Researcher: The target is the fluoride-specific ion channel FluC from Streptomyces.

Target sequence: MITLLAVGAAAAVGAVARYVLDQYVQYRRPGLFPRGTWLINITGSYVLGIVMGLGARHGLSDQAVHIAGVGFCGAYTTFSTFSYELVHLREKGQVRKFLLYGASSLVVGLSAAAAGLAIGSF

Starting minibinder: DLRELALLVIRRKRRDARRQVRRYRREHPGSPENARLFERLNEFGTRISLRLLAEFPDNPFVVVVAQVFA

Here is the predicted structure of the unmutated complex.
Amino acid sequence: MITLLAVGAAAAVGAVARYVLDQYVQYRRPGLFPRGTWLINITGSYVLGIVMGLGARHGLSDQAVHIAGVGFCGAYTTFSTFSYELVHLREKGQVRKFLLYGASSLVVGLSAAAAGLAIGSF
Amino acid sequence: DLRELALLVIRRKRRDARRQVRRYRREHPGSPENARLFERLNEFGTRISLRLLAEFPDNPFVVVVAQVFA
Repeated sequence: MITLLAVGAAAAVGAVARYVLDQYVQYRRPGLFPRGTWLINITGSYVLGIVMGLGARHGLSDQAVHIAGVGFCGAYTTFSTFSYELVHLREKGQVRKFLLYGASSLVVGLSAAAAGLAIGSF
Repeated sequence: DLRELALLVIRRKRRDARRQVRRYRREHPGSPENARLFERLNEFGTRISLRLLAEFPDNPFVVVVAQVFA
């Protein structure tokens, strides 16, 4: 009961953080390239990697891993928004931005997750 | 356990993505090709996530990657 409530609260915080950061980034750097979602997913992958590494190597409690990883990072990262942004760029005929956003999100995101895992496991 | 919680996250994200696709279809009735692409991308992400968890359930890196694709 208490762990489920804590995971739910962390998910609410993650969702709010994603929304606020996306709005802030788009306000400061408006454009067709979705910089907000790009940064959010990359930073979220890095944090999740760290959390998982700490859990695997340094004995971070299962409860902390569930709250931070499943709750916060789960709601903070978003593949469906990423997918929407890809469709949006294709709809606008922005082939270069479509390819750049898709490829960089995957490459940098996976690299960030690996880096986070390496750092958490160190 | 960690695999079960990751599956719960993936299932919730799958439901949310399906809801978003249905909303997109309602709001863009003249663009069925874009709606289909949006649906296919989300389903592809879910399929990759579930496959990775099934094949590598104890690898922390794979669990991280699986959640990102959902």

All structures and binding outcomes here are computer predictions, not measurements. What does Ser31Arg do, in the loop after the binder's first helix?

Modeller: It is predicted to leave binding about the same. Serine only grazes the target's Glu91, and so does arginine, despite its complementary charge. Binder Lys13 also loses a hydrogen bond to the backbone of target Thr77. Ser31 stays.

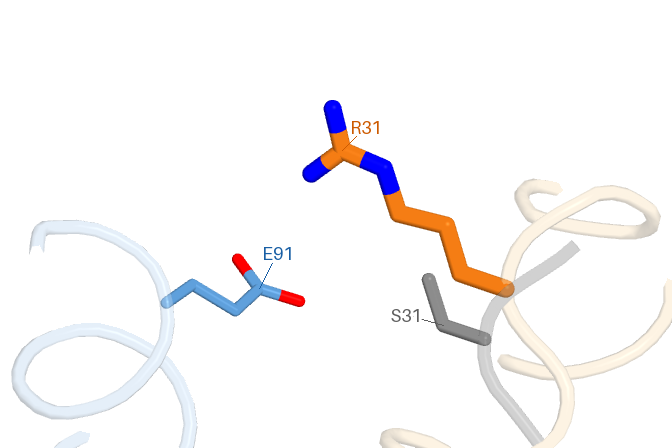
Ser31Arg beside Glu91, with the old side chain gray, the new one orange and target residues blue, as in all the close-ups. The close-ups each come from a single predicted structure, whose polar contacts are dashed; the text follows the consensus of the predictions, so the two can differ.

Researcher: What about Leu41Ile, in the second helix?

Modeller: Predicted binding hardly changes. Leucine rests against the target's Ser83 and Leu86, while isoleucine, branched nearer the backbone, meets Ser83 and Phe79. Binder Asn42 gains a hydrogen bond to target Ser83 and binder Pro60 reaches target Leu117, without net benefit. Leucine is kept.

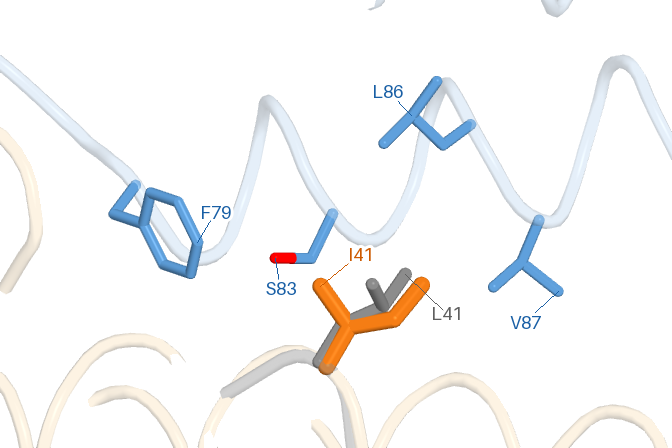
Leu41Ile with target Phe79, Ser83, Leu86 and Val87.

Researcher: And Tyr24Ile, in the first helix?

Modeller: That mutation is predicted to impair binding. Tyrosine spans the target's Tyr84 and Val87, but isoleucine reaches only Tyr84. Binder Phe38 also loses Val87, and binder Lys13 loses its hydrogen bonds to the target backbone. New hydrogen bonds from binder Arg12, Glu27 and His28 evidently do not compensate, so tyrosine stays.

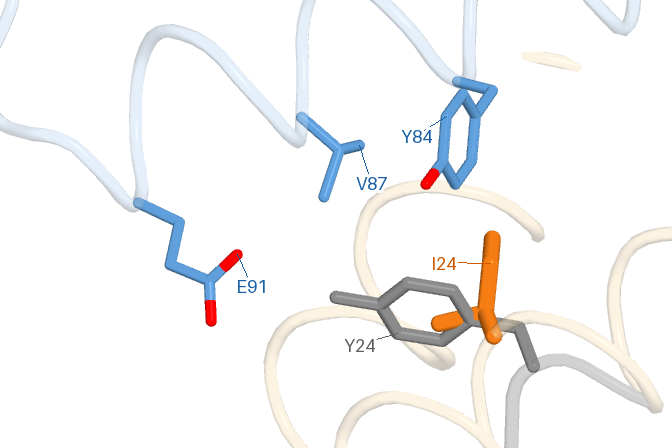
Tyr24Ile with target Tyr84, Val87 and Glu91.

Researcher: How does Val64Thr fare, in the third helix?

Modeller: The prediction is essentially unchanged. Valine touches the target's Leu48 and Met52. Threonine, similar in shape but with a hydroxyl replacing a methyl, keeps only Leu48. This hydrophobic patch seems to tolerate a little polarity, but the parent sequence retains valine.

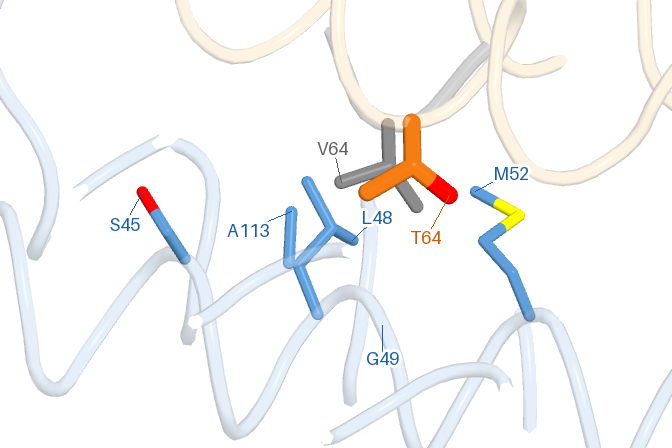
Val64Thr with target Ser45, Leu48, Gly49, Met52 and Ala113.

Researcher: What happens with Gln20Tyr, in the first helix?

Modeller: It has no appreciable predicted effect on binding. Glutamine hydrogen-bonds to the target's Ser80, whereas tyrosine lies against Ser80 and Tyr84. The added packing may simply offset the lost bond. Glutamine remains.

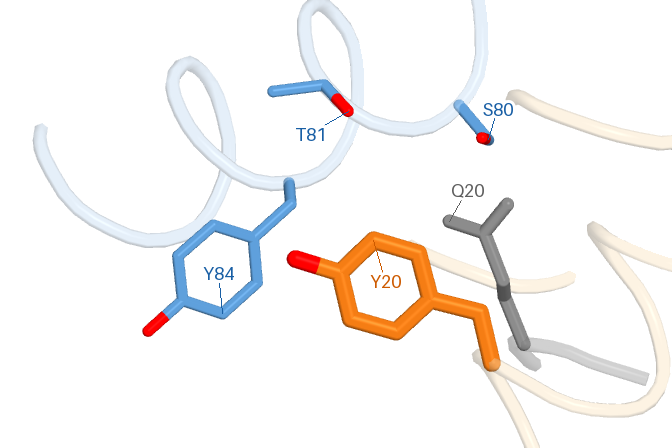
Gln20Tyr with target Ser80, Thr81 and Tyr84.

Researcher: And Tyr24Gln?

Modeller: This mutant is predicted to impair binding and is set aside. Like isoleucine, glutamine keeps the target's Tyr84 but misses Val87, and binder Phe38 and Lys13 suffer the same losses, despite a few gains elsewhere. Since a hydrophobic and a polar replacement both fall short, the reach and broad face of the tyrosine ring probably matter.

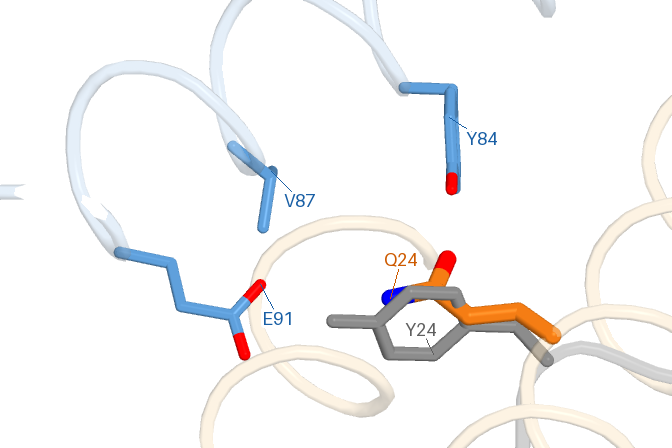
Tyr24Gln with target Tyr84, Val87 and Glu91.

Researcher: What does Lys13Gln do, in the first helix?

Modeller: Binding is predicted to hold steady. Lysine lies against the target's Gly74 and hydrogen-bonds to its backbone, as well as to the backbone and side chain of Thr77. Neutral glutamine retains just the bond to Gly74, so the charge appears dispensable. The parent sequence is unchanged.

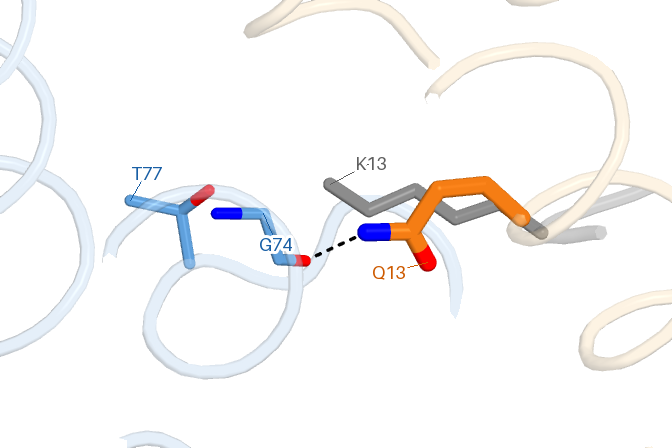
Lys13Gln with target Gly74 and Thr77.

Researcher: How about Leu37Phe, in the second helix?

Modeller: The mutant and the parent sequence are about level in predicted binding. Phenylalanine preserves leucine's contacts with the target's Val87 and Arg90 and extends to Phe98. There seems to be room for a ring but little reward, and leucine stays.

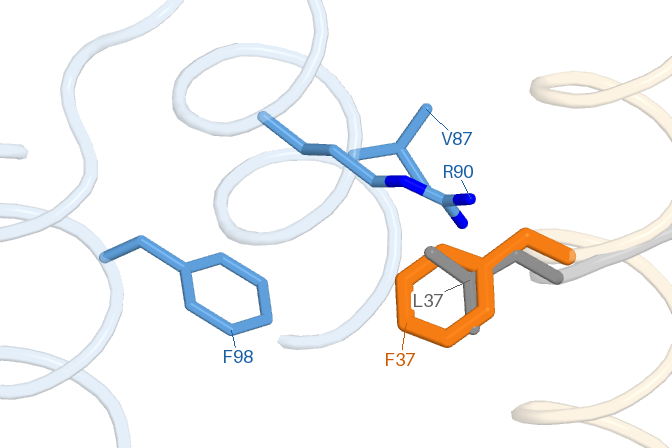
Leu37Phe with target Val87, Arg90 and Phe98.

Researcher: And Lys13Ser?

Modeller: It is predicted to make little difference. Short serine makes no lasting contact with the target, giving up lysine's bonds to Gly74 and Thr77. Together with the glutamine mutant, this suggests those bonds contribute little overall. Lysine is retained.

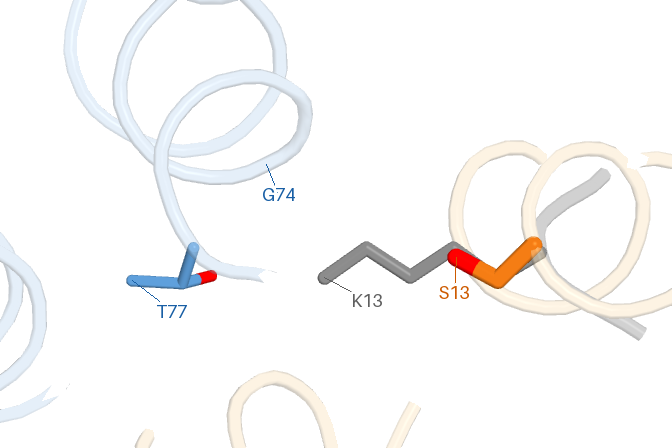
Lys13Ser with target Gly74 and Thr77.

Researcher: What about Phe69His, at the end of the third helix?

Modeller: This mutation is predicted to improve binding. Phenylalanine rests on the target's Leu106, while the smaller, more polar histidine meets Phe79, perhaps making a better ring-to-ring fit. Binder Pro60 also gains target Leu117, though that contact appeared with Leu41Ile to no advantage. His69 joins the parent sequence.

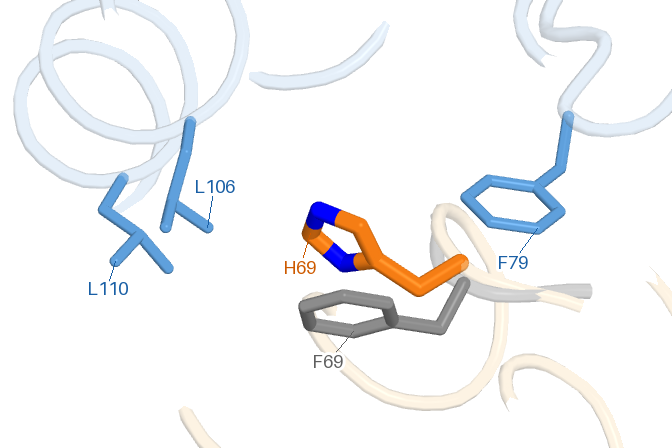
Phe69His with target Phe79, Leu106 and Leu110.

Researcher: How does Phe38Val fare, in the second helix?

Modeller: Predicted binding improves, and Val38 is carried forward. Valine touches the same target residues as phenylalanine: Ser83, Tyr84 and Val87. Elsewhere, binder Gln20 moves its hydrogen bond from target Ser80 to Thr81 while resting against Ser80, binder Leu2 trades target Met52 for His66, and binder Leu41 loses target Leu86. Less bulk may let the helices settle more comfortably, although the contacts alone do not establish that.

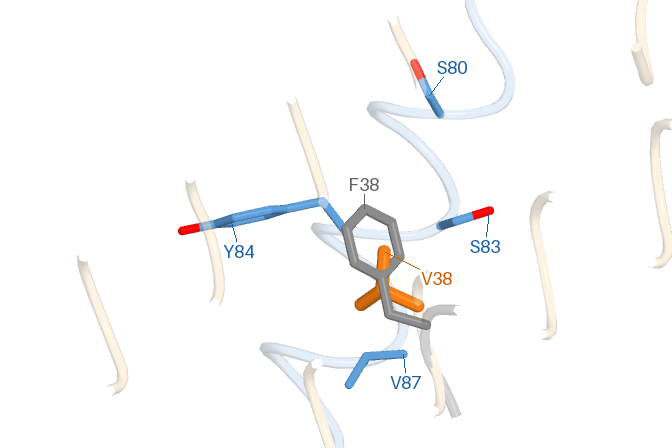
Phe38Val with target Ser80, Ser83, Tyr84 and Val87.

Researcher: What does Leu41Ile do in this parent sequence?

Modeller: Again, no real change in binding is predicted. Leucine now touches only the target's Ser83. Isoleucine adds Phe79, and binder Lys13 bonds to the backbone of target Thr77. The two isomers look interchangeable in both settings, and leucine remains.

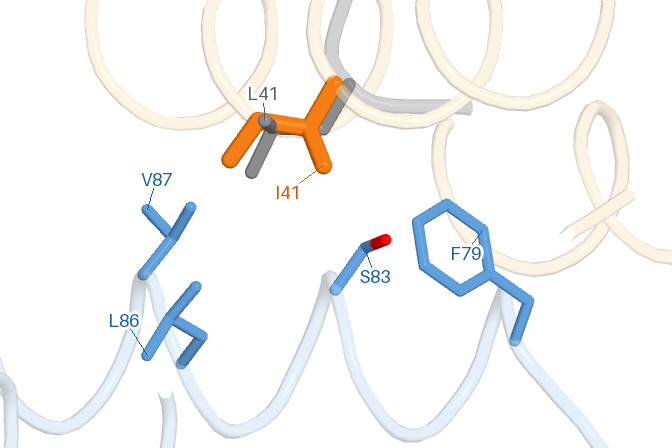
Leu41Ile in the updated parent sequence, with target Phe79, Ser83, Leu86 and Val87.

Researcher: And Arg3Lys, near the start of the first helix?

Modeller: It is predicted to be neutral for binding. Neither side chain engages the target consistently, and the positive charge is conserved, so the interface probably notices little. Arginine stays.

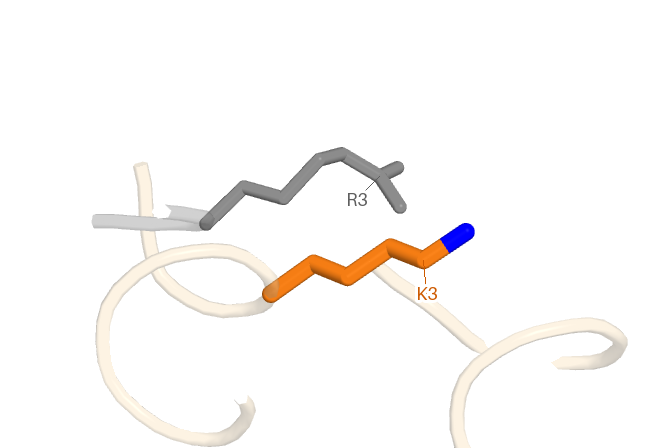
Arg3Lys, with the old binder overlaid on the new pose and no target residue near enough to draw.

Researcher: What about Ala6Val, a turn further along?

Modeller: Valine here is predicted to improve binding, and it enters the parent sequence. Alanine has no persistent target contact, and valine just brushes the target's Val70. Meanwhile, binder Val9 gains target Gly74, and binder Pro60 and Phe61 gain target Met52 and Leu117, respectively. The benefit may be indirect, with the extra hydrophobic bulk adjusting how the first and third helices sit.

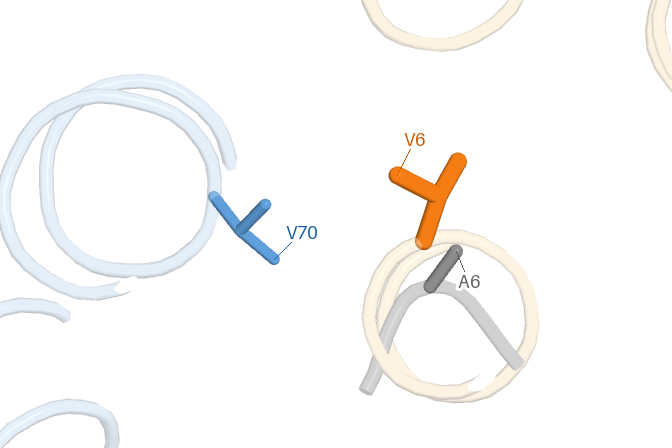
Ala6Val with target Val70.

Researcher: How does Ala70Leu fare, at the binder's C-terminus?

Modeller: It is predicted to impair binding severely, so alanine is kept. Both side chains only skim the target's Phe79. Binder Asn42 gains Phe79, binder Val68 gains target Thr77, and binder His28 loses target Tyr84. The larger residue might disturb the fit, but these small shifts do not explain so large a drop.

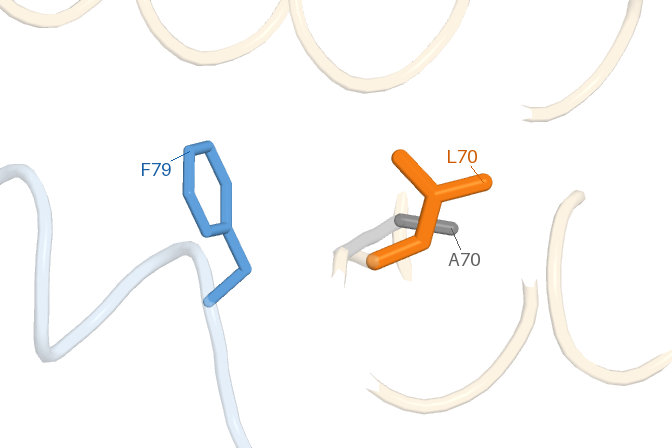
Ala70Leu with target Phe79.

Researcher: And Asn42Val, in the second helix?

Modeller: Predicted binding stays much as it is. Asparagine touches the target's Ser80 and hydrogen-bonds to Ser83. Valine keeps the Ser80 contact but has no polar group for the bond, and binder Leu5 loses target Val70. Neither loss seems costly, though asparagine stays.

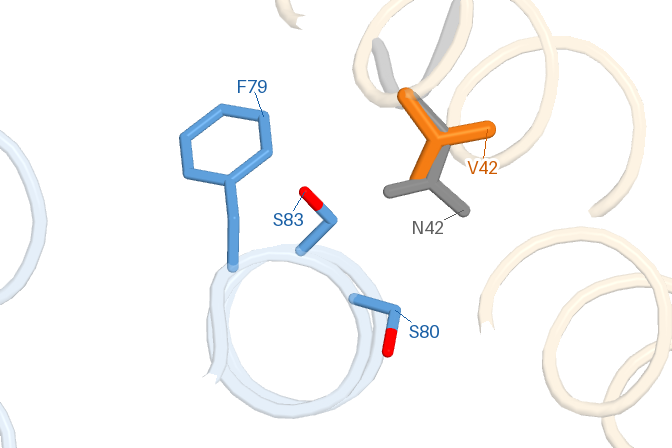
Asn42Val with target Phe79, Ser80 and Ser83.

Researcher: What does Phe61Tyr do, in the third helix?

Modeller: The model predicts comparable binding. Both rings lie across the target's Ala113, Ala114 and Leu117, and tyrosine's hydroxyl adds a hydrogen bond to the backbone of Leu110. The cost of stripping water from that hydroxyl may cancel the gain. Phenylalanine is retained.

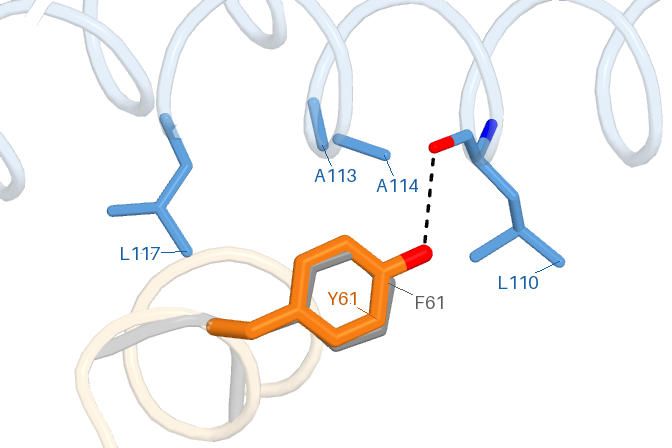
Phe61Tyr with target Leu110, Ala113, Ala114 and Leu117.

Researcher: Which design is best overall?

Modeller: The one combining Ala6Val, Phe38Val and Phe69His. It is predicted to bind far better than the starting design, with a confidently modelled interface.

Final sequence: DLRELVLLVIRRKRRDARRQVRRYRREHPGSPENARLVERLNEFGTRISLRLLAEFPDNPFVVVVAQVHA

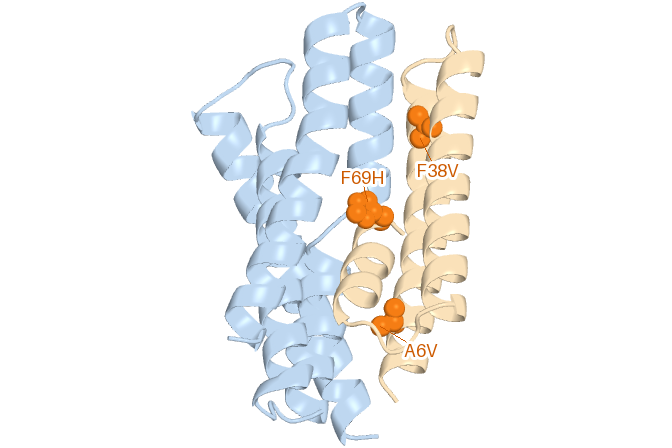
The final complex, with the target pale blue, the binder pale orange and the side chains that differ from the start as orange spheres.

Researcher: What does this target want from a binder?

Modeller: The predictions favor close, largely hydrophobic packing from all three helices. In the first, binder Leu2, Leu5 and Val9 cover the target's His66, Val70 and Gly74, and valine is preferred to alanine at position 6. In the third, binder Pro60, Phe61, Val63, Val64 and Val65 cover target Leu48, Met52 and the stretch from Leu110 to Leu117, while histidine at position 69 suits target Phe79.

The target's Tyr84 and Val87 appear to want a large aromatic at binder position 24, where tyrosine also reaches target His88 and hydrogen-bonds to Glu91 in the final model. The same patch prefers compact valine to phenylalanine at binder position 38. Nearby, leucine or phenylalanine serves at position 37, and leucine or isoleucine at 41.

Individual hydrogen bonds at binder positions 13, 20 and 42 look expendable, and adding one at 61 brings no predicted gain. The predictions favor keeping alanine at position 70 and avoiding both leucine there and smaller, nonaromatic replacements for binder Tyr24.